Substitutions in a Minibinder Against UPF0250 Protein DZK25_07950

A lone tryptophan lies on a strand of the target, UPF0250 protein DZK25_07950 from Wenzhouxiangellaceae, in a site that mixes hydrophobic and basic side chains. Every structure and outcome described here came from a model's prediction, not from an experiment.

Target sequence: MAEEQHSPLEFPCRWPVKAMVTAGEDSLREVLGVIARHAELPEDRDVRIRPSRHGRYESITVVVEAQSRRHLEIIYTEMRALDVVKMTL

Starting 90-residue binder: MSLIERMRRLLRKVRRKEGDGKENSLEIARLAKEHLRRRGGEESAEEREALFFLIDALAEEIDASYDDISEDQKRRVVENFEEIIEALEQ

Computed backbone of the complex, before any changes:
Amino acid sequence: MAEEQHSPLEFPCRWPVKAMVTAGEDSLREVLGVIARHAELPEDRDVRIRPSRHGRYESITVVVEAQSRRHLEIIYTEMRALDVVKMTL
Amino acid sequence: MSLIERMRRLLRKVRRKEGDGKENSLEIARLAKEHLRRRGGEESAEEREALFFLIDALAEEIDASYDDISEDQKRRVVENFEEIIEALEQ
Repeated sequence: MAEEQHSPLEFPCRWPVKAMVTAGEDSLREVLGVIARHAELPEDRDVRIRPSRHGRYESITVVVEAQSRRHLEIIYTEMRALDVVKMTL
Repeated sequence: MSLIERMRRLLRKVRRKEGDGKENSLEIARLAKEHLRRRGGEESAEEREALFFLIDALAEEIDASYDDISEDQKRRVVENFEEIIEALEQ
């Protein structure tokens, strides 16, 4: 079976960066801070927050304008370095 | 077959794009939660809650968006499950 993972992405493109974090206003601020260093801050409709069942954690989705695979790699690397971020998608 | 072995078999299918990636990924999450529940107090309550959060959050995002995410994000799903399975094995 041919592998599709070598198909090129077309850049620039809209990309939903997802982070699972400890719940709190500080977590959103830190995530958006990473985004702001590397891309234009999104409009409110491009940020979605979904709490976990018990409310201690949340999933944050930020749609960014990705310029290249390297651009995304830098964003994800800095995102994963945040103490509040437990996992990224 | 153990729960861990079943999870790894499903993960290989997801990695190879065999069968229904969304259904298989959600089944991995279900098995991971079942495994964590069966382990009981082998780790601290904080560690168990952190693992449960990661599994549950990943499953919720897959259920909501798997068909819409990019191939790179689907690869990241596989990587996230690999890390979760490794944590469950310790």

The binder initially engaged the target mainly through its third and fourth helices. Helix 3 lay against target M20, Y57, K86 and M87, while helix 4 covered target W15 and L89. Each mutant was made from the current lead, the best design so far, and compared with it.

1. The model estimated that L54D, in helix 3, boosted binding. Leucine had rested against target K86 and M87; aspartate kept only M87. The binder shifted, moving its A57 from target M20 to Y57. The new pose, or an acid near basic residues, may have helped. L54D was carried forward.

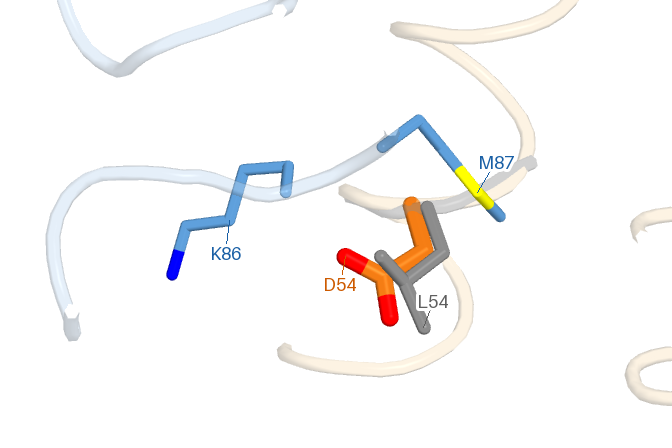
L54D beside target K86 and M87, with the old binder overlaid on the new pose (old side chain gray, new orange, target residues blue). These views use one predicted model apiece and draw its polar contacts as dashes; the text counts only contacts that most of the models share.

2. R75E, in helix 4, was predicted to leave the interaction about as strong as before. Arginine had touched and hydrogen-bonded to target H6, whereas glutamate found no lasting partner, suggesting that this contact mattered little. The current lead stayed.

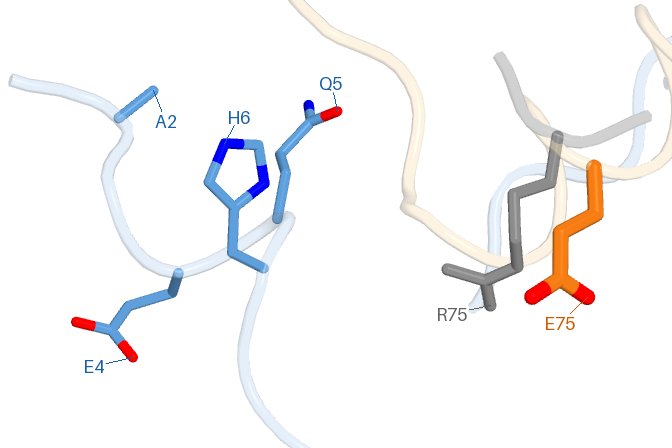
R75E with target A2, E4, Q5 and H6.

3. In the model, F53E rendered the binder stickier toward the target. This helix 3 position exchanged packing against target Y57 and K86 for salt bridges to R56 and K86. A carboxylate apparently suited that basic patch better than an aromatic ring. The current lead now carried L54D and F53E.

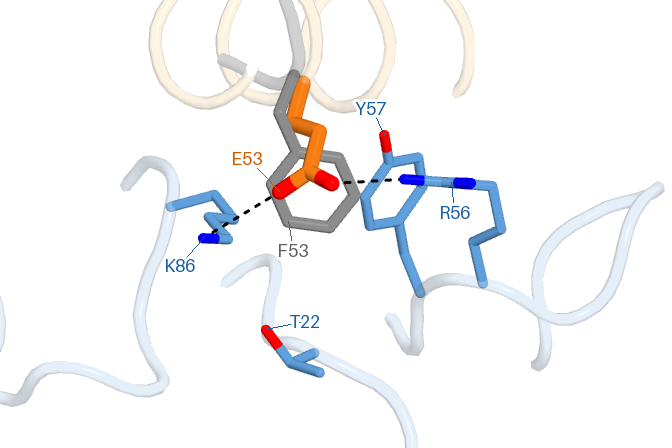
F53E with target T22, R56, Y57 and K86.

4. According to the prediction, E60R in helix 3 made the binder far worse at holding the target. Glutamate had hydrogen-bonded to the backbone of target R53, and the mutant could not be placed reliably. Arginine may have been repelled by that basic loop.

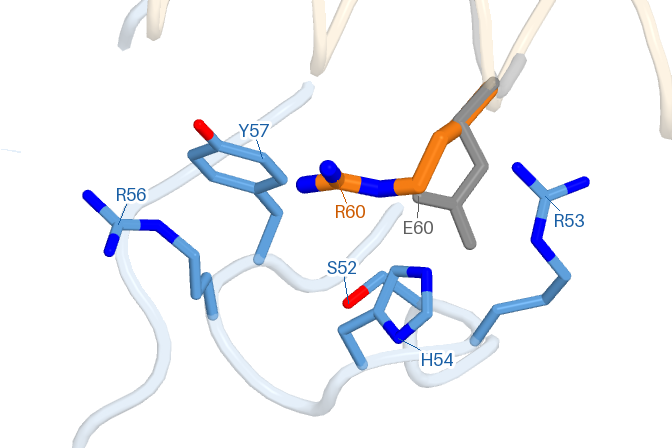
E60R overlaid on the earlier pose, near target S52, R53, H54 and R56.

5. Computationally, the binder carrying I84E in helix 4 bound unfavorably compared with the current lead. Isoleucine had only grazed target M87, while glutamate pressed against it. Placing a charge beside nonpolar methionine probably cost more than the added contact returned.

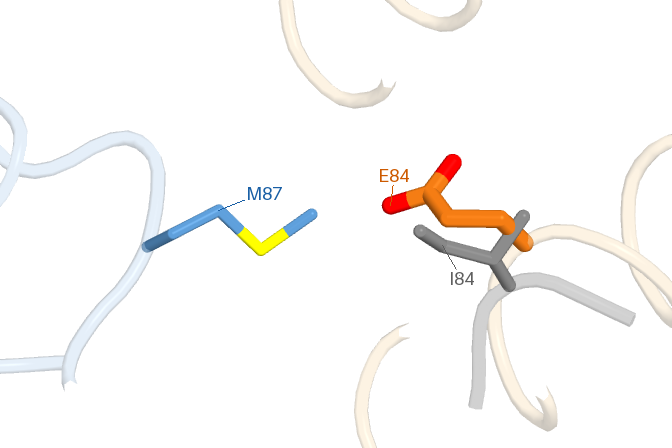
I84E beside target M87.

6. The predicted binding outcome for D56N, in helix 3, was a loss. Aspartate had leaned on target Y57, but asparagine held no persistent contact, and binder E61 stopped packing against target K18. Despite new contacts elsewhere, removing a negative charge may have reduced attraction to the basic surface.

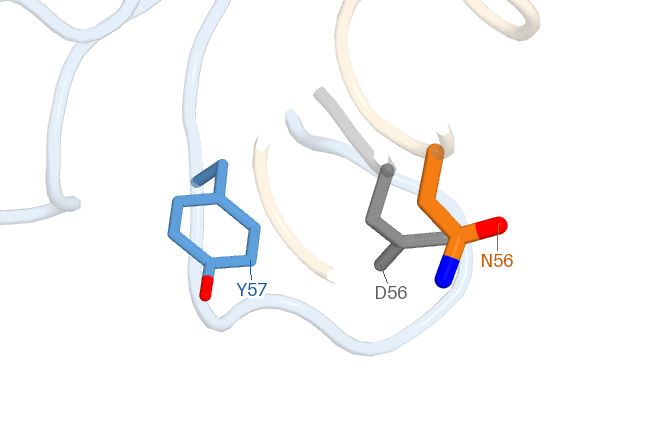
D56N beside target Y57.

7. The model estimated that E61M, in helix 3, greatly diminished binding. Besides packing against target K18 and M20, glutamate had formed salt bridges with K18 and R50 and a hydrogen bond with S59. Methionine instead touched target A19, M20, M87 and L89, which apparently could not replace that polar network.

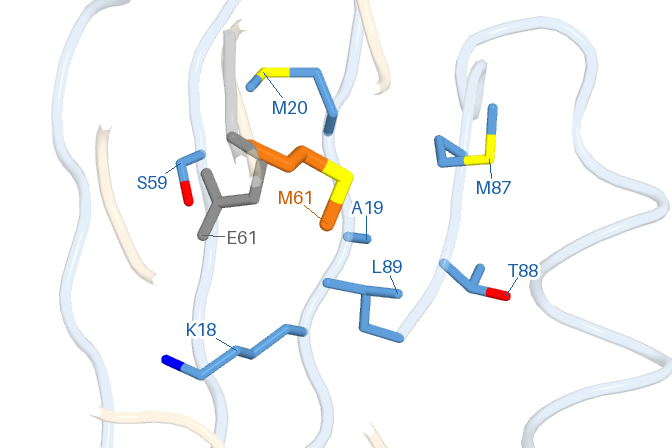
E61M among target K18, M20, S59, M87 and L89.

8. A57G, in helix 3, was predicted to weaken the interaction sharply. Alanine had sat against target Y57; glycine merely brushed M20 and R50. The binder moved, gaining salt bridges to target R50 and R53 but losing the one to K86. Both the missing methyl group and glycine's poor helix propensity may have contributed.

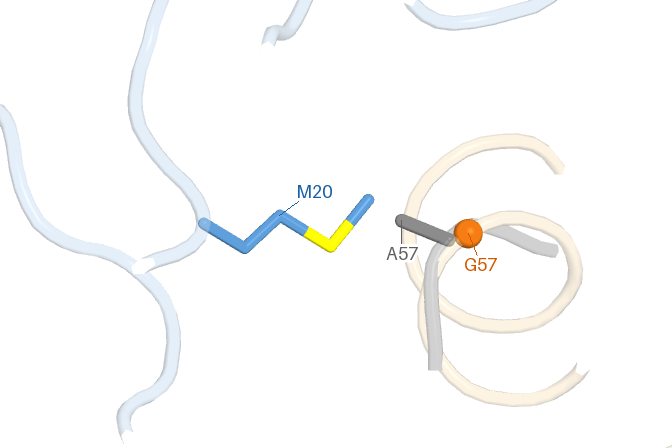
A57G near target M20, with the old binder overlaid on the new pose.

9. As modelled, R76Q in helix 4 rendered the binder less sticky toward the target. Arginine had spanned target Y76 and L89, although it lay near the like charge of target R80. Glutamine retained only L89, so the lost tyrosine contact seemingly outweighed any relief from repulsion.

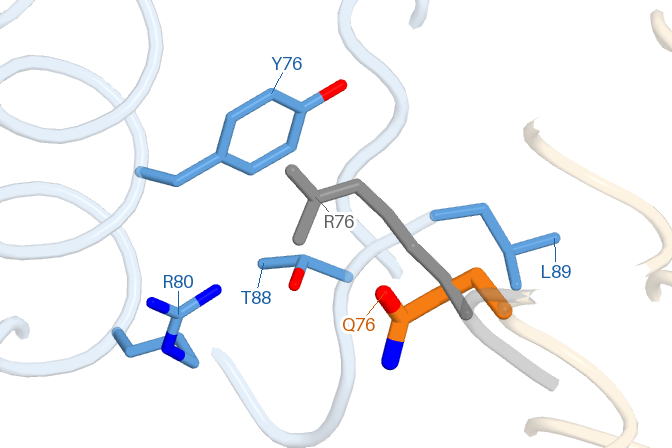
R76Q with target Y76, R80, T88 and L89.

10. According to the prediction, E61L made the binder much worse at holding the target. Leucine nestled among target A19, M20, M87, T88 and L89, but gave up the polar bonds to K18, R50 and S59. Binder N80 also lost its hydrogen bond to target T88. As with methionine, hydrophobic contact seemed a poor exchange for charge pairing.

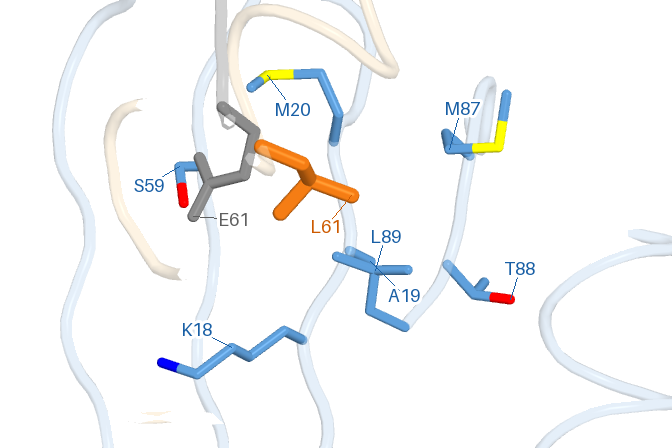
E61L among target K18, M20, S59, M87 and L89.

11. Computationally, the binder carrying R76F bound very unfavorably compared with the current lead. Phenylalanine met target Y76 and L89 as arginine had, so local contacts did not explain the result. Changes elsewhere, including loss of the salt bridge from binder E53 to target K86, may have mattered.

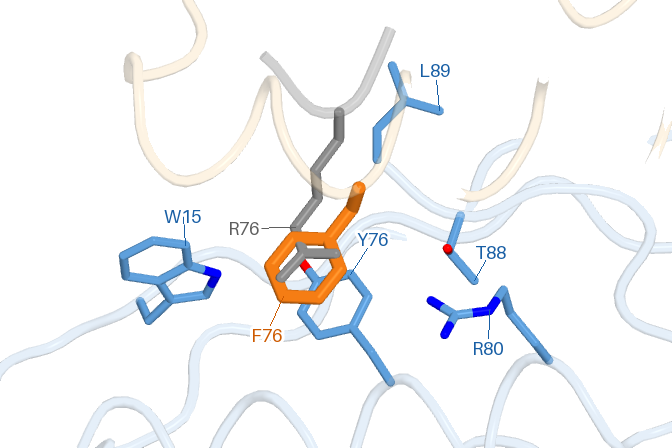
R76F with target W15, Y76, R80 and L89.

12. The predicted binding outcome for N80Q, in helix 4, was a large loss. Both amides lay against target M87, but only asparagine hydrogen-bonded to the backbone of target T88. The extra methylene probably carried the amide out of position. Binder Q73 also lost its packing with target L89.

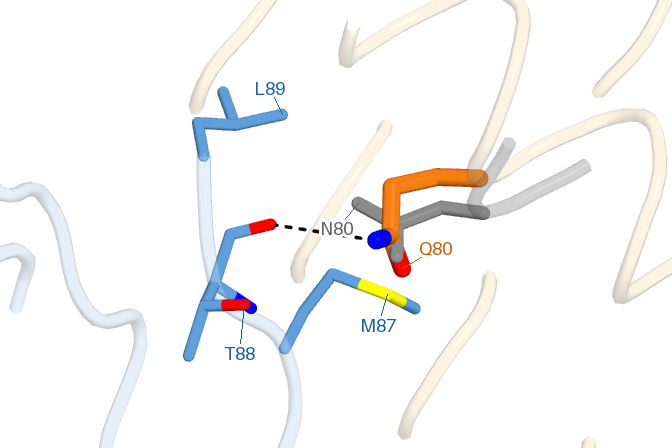
N80Q with target M87, T88 and L89.

13. The model estimated that D72F, in helix 4, diminished binding. Aspartate and phenylalanine both rested on target W15, and the contacts offered no clear explanation. An aromatic partner for the tryptophan brought no evident benefit.

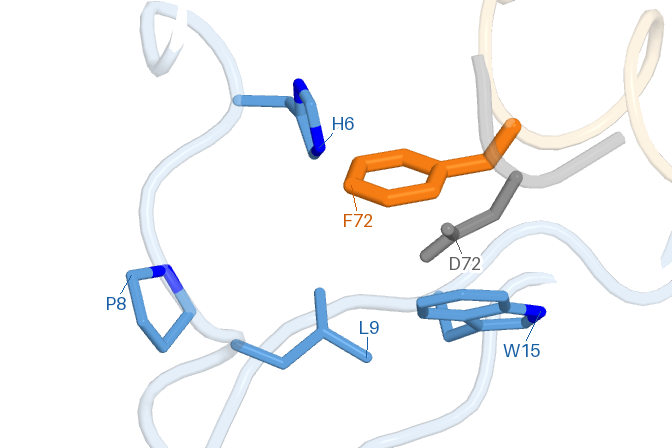
D72F with target H6, P8, L9 and W15.

14. E61F was predicted to weaken the interaction severely. No dependable pose emerged, leaving the new contacts unknown. A bulky, uncharged ring presumably could not stand in for glutamate's bonds to target K18, R50 and S59.

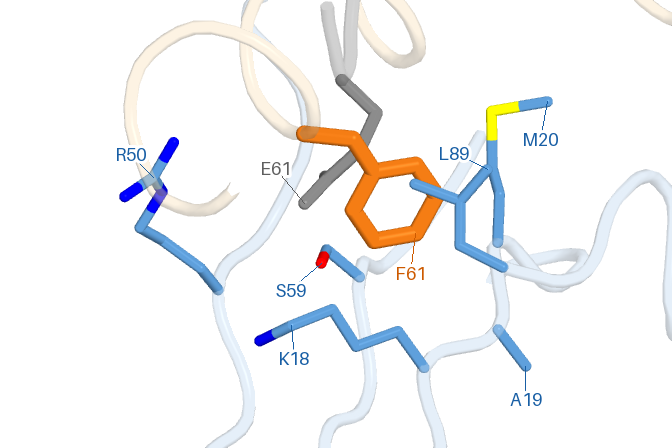
E61F near target K18, M20, R50 and S59.

15. In the model, E61D rendered the binder far less sticky toward the target, and its placement was uncertain. Aspartate kept the charge but was one methylene shorter, suggesting that bridging target K18, R50 and S59 required reach as well. The current lead still carried only L54D and F53E.

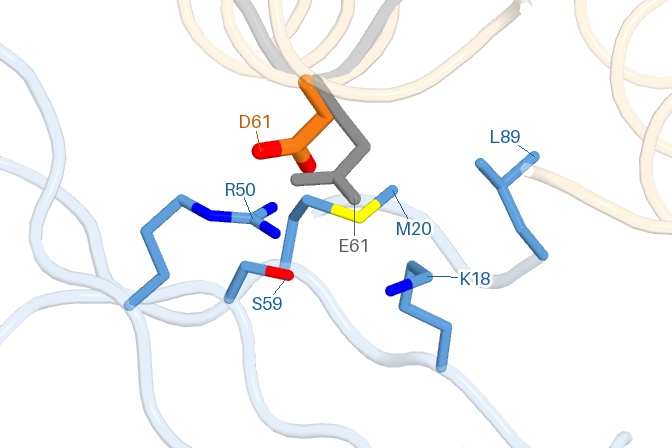
E61D overlaid on the earlier pose, near target K18, R50 and S59.

16. According to the prediction, D54L made the binder far better at holding the target. Aspartate by now only skimmed target K86 and M87; the restored leucine packed against both and against target Y57. Binder E46 gained a salt bridge to target R56, and binder A50 engaged target R56 and Y57, although binder E53 lost its bridge to target K86. Since aspartate had been preferred alongside F53, the better residue at binder position 54 apparently depended on its neighbor. The reversion was kept.

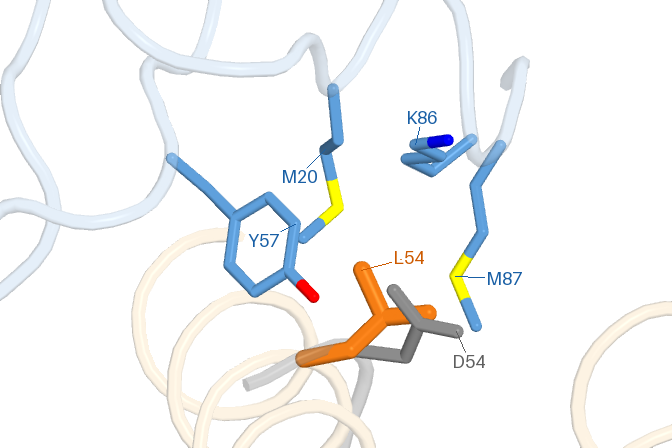
D54L with target M20, Y57, K86 and M87, the old binder overlaid on the new pose.

This last mutant was the best design overall. It differed from the start only by F53E, yet was predicted to bind far better, with a confidently modelled interface.

Final sequence: MSLIERMRRLLRKVRRKEGDGKENSLEIARLAKEHLRRRGGEESAEEREALFELIDALAEEIDASYDDISEDQKRRVVENFEEIIEALEQ

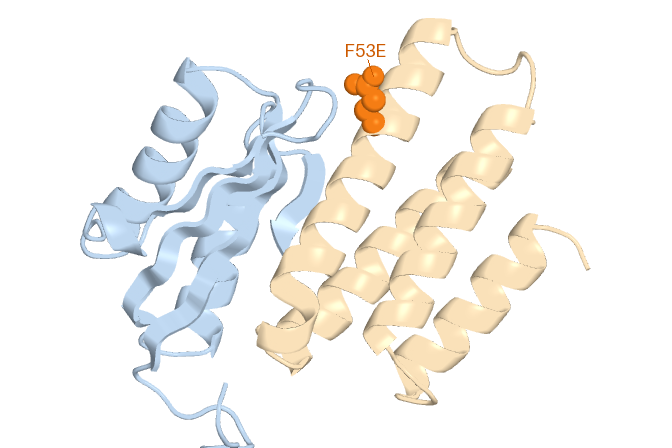
The final complex, with the target pale blue, the binder pale orange and the F53E side chain as orange spheres.

Against this target, the predictions favored an acidic helix 3 facing the basic residues, with hydrophobic packing alongside. Binder position 61 called for glutamate to reach target K18, R50 and S59. Glutamate was also preferred at position 53, paired with target R56, and at position 60, beside the backbone of target R53. Aspartate suited position 56 and alanine position 57. Once binder E53 was present, leucine at 54 was the better fit against target Y57, K86 and M87.

On helix 4, the predictions favored D72 beside target W15, R76 across target Y76 and L89, N80 bonded to the backbone of target T88, and nonpolar I84 at target M87. They argued against reversing the charge at binder position 60, hydrophobic residues at 61, glycine at 57, phenylalanine at 72 or 76, and an acid at 84. At positions 61 and 80, even a one-methylene change in side-chain length was strongly disfavored.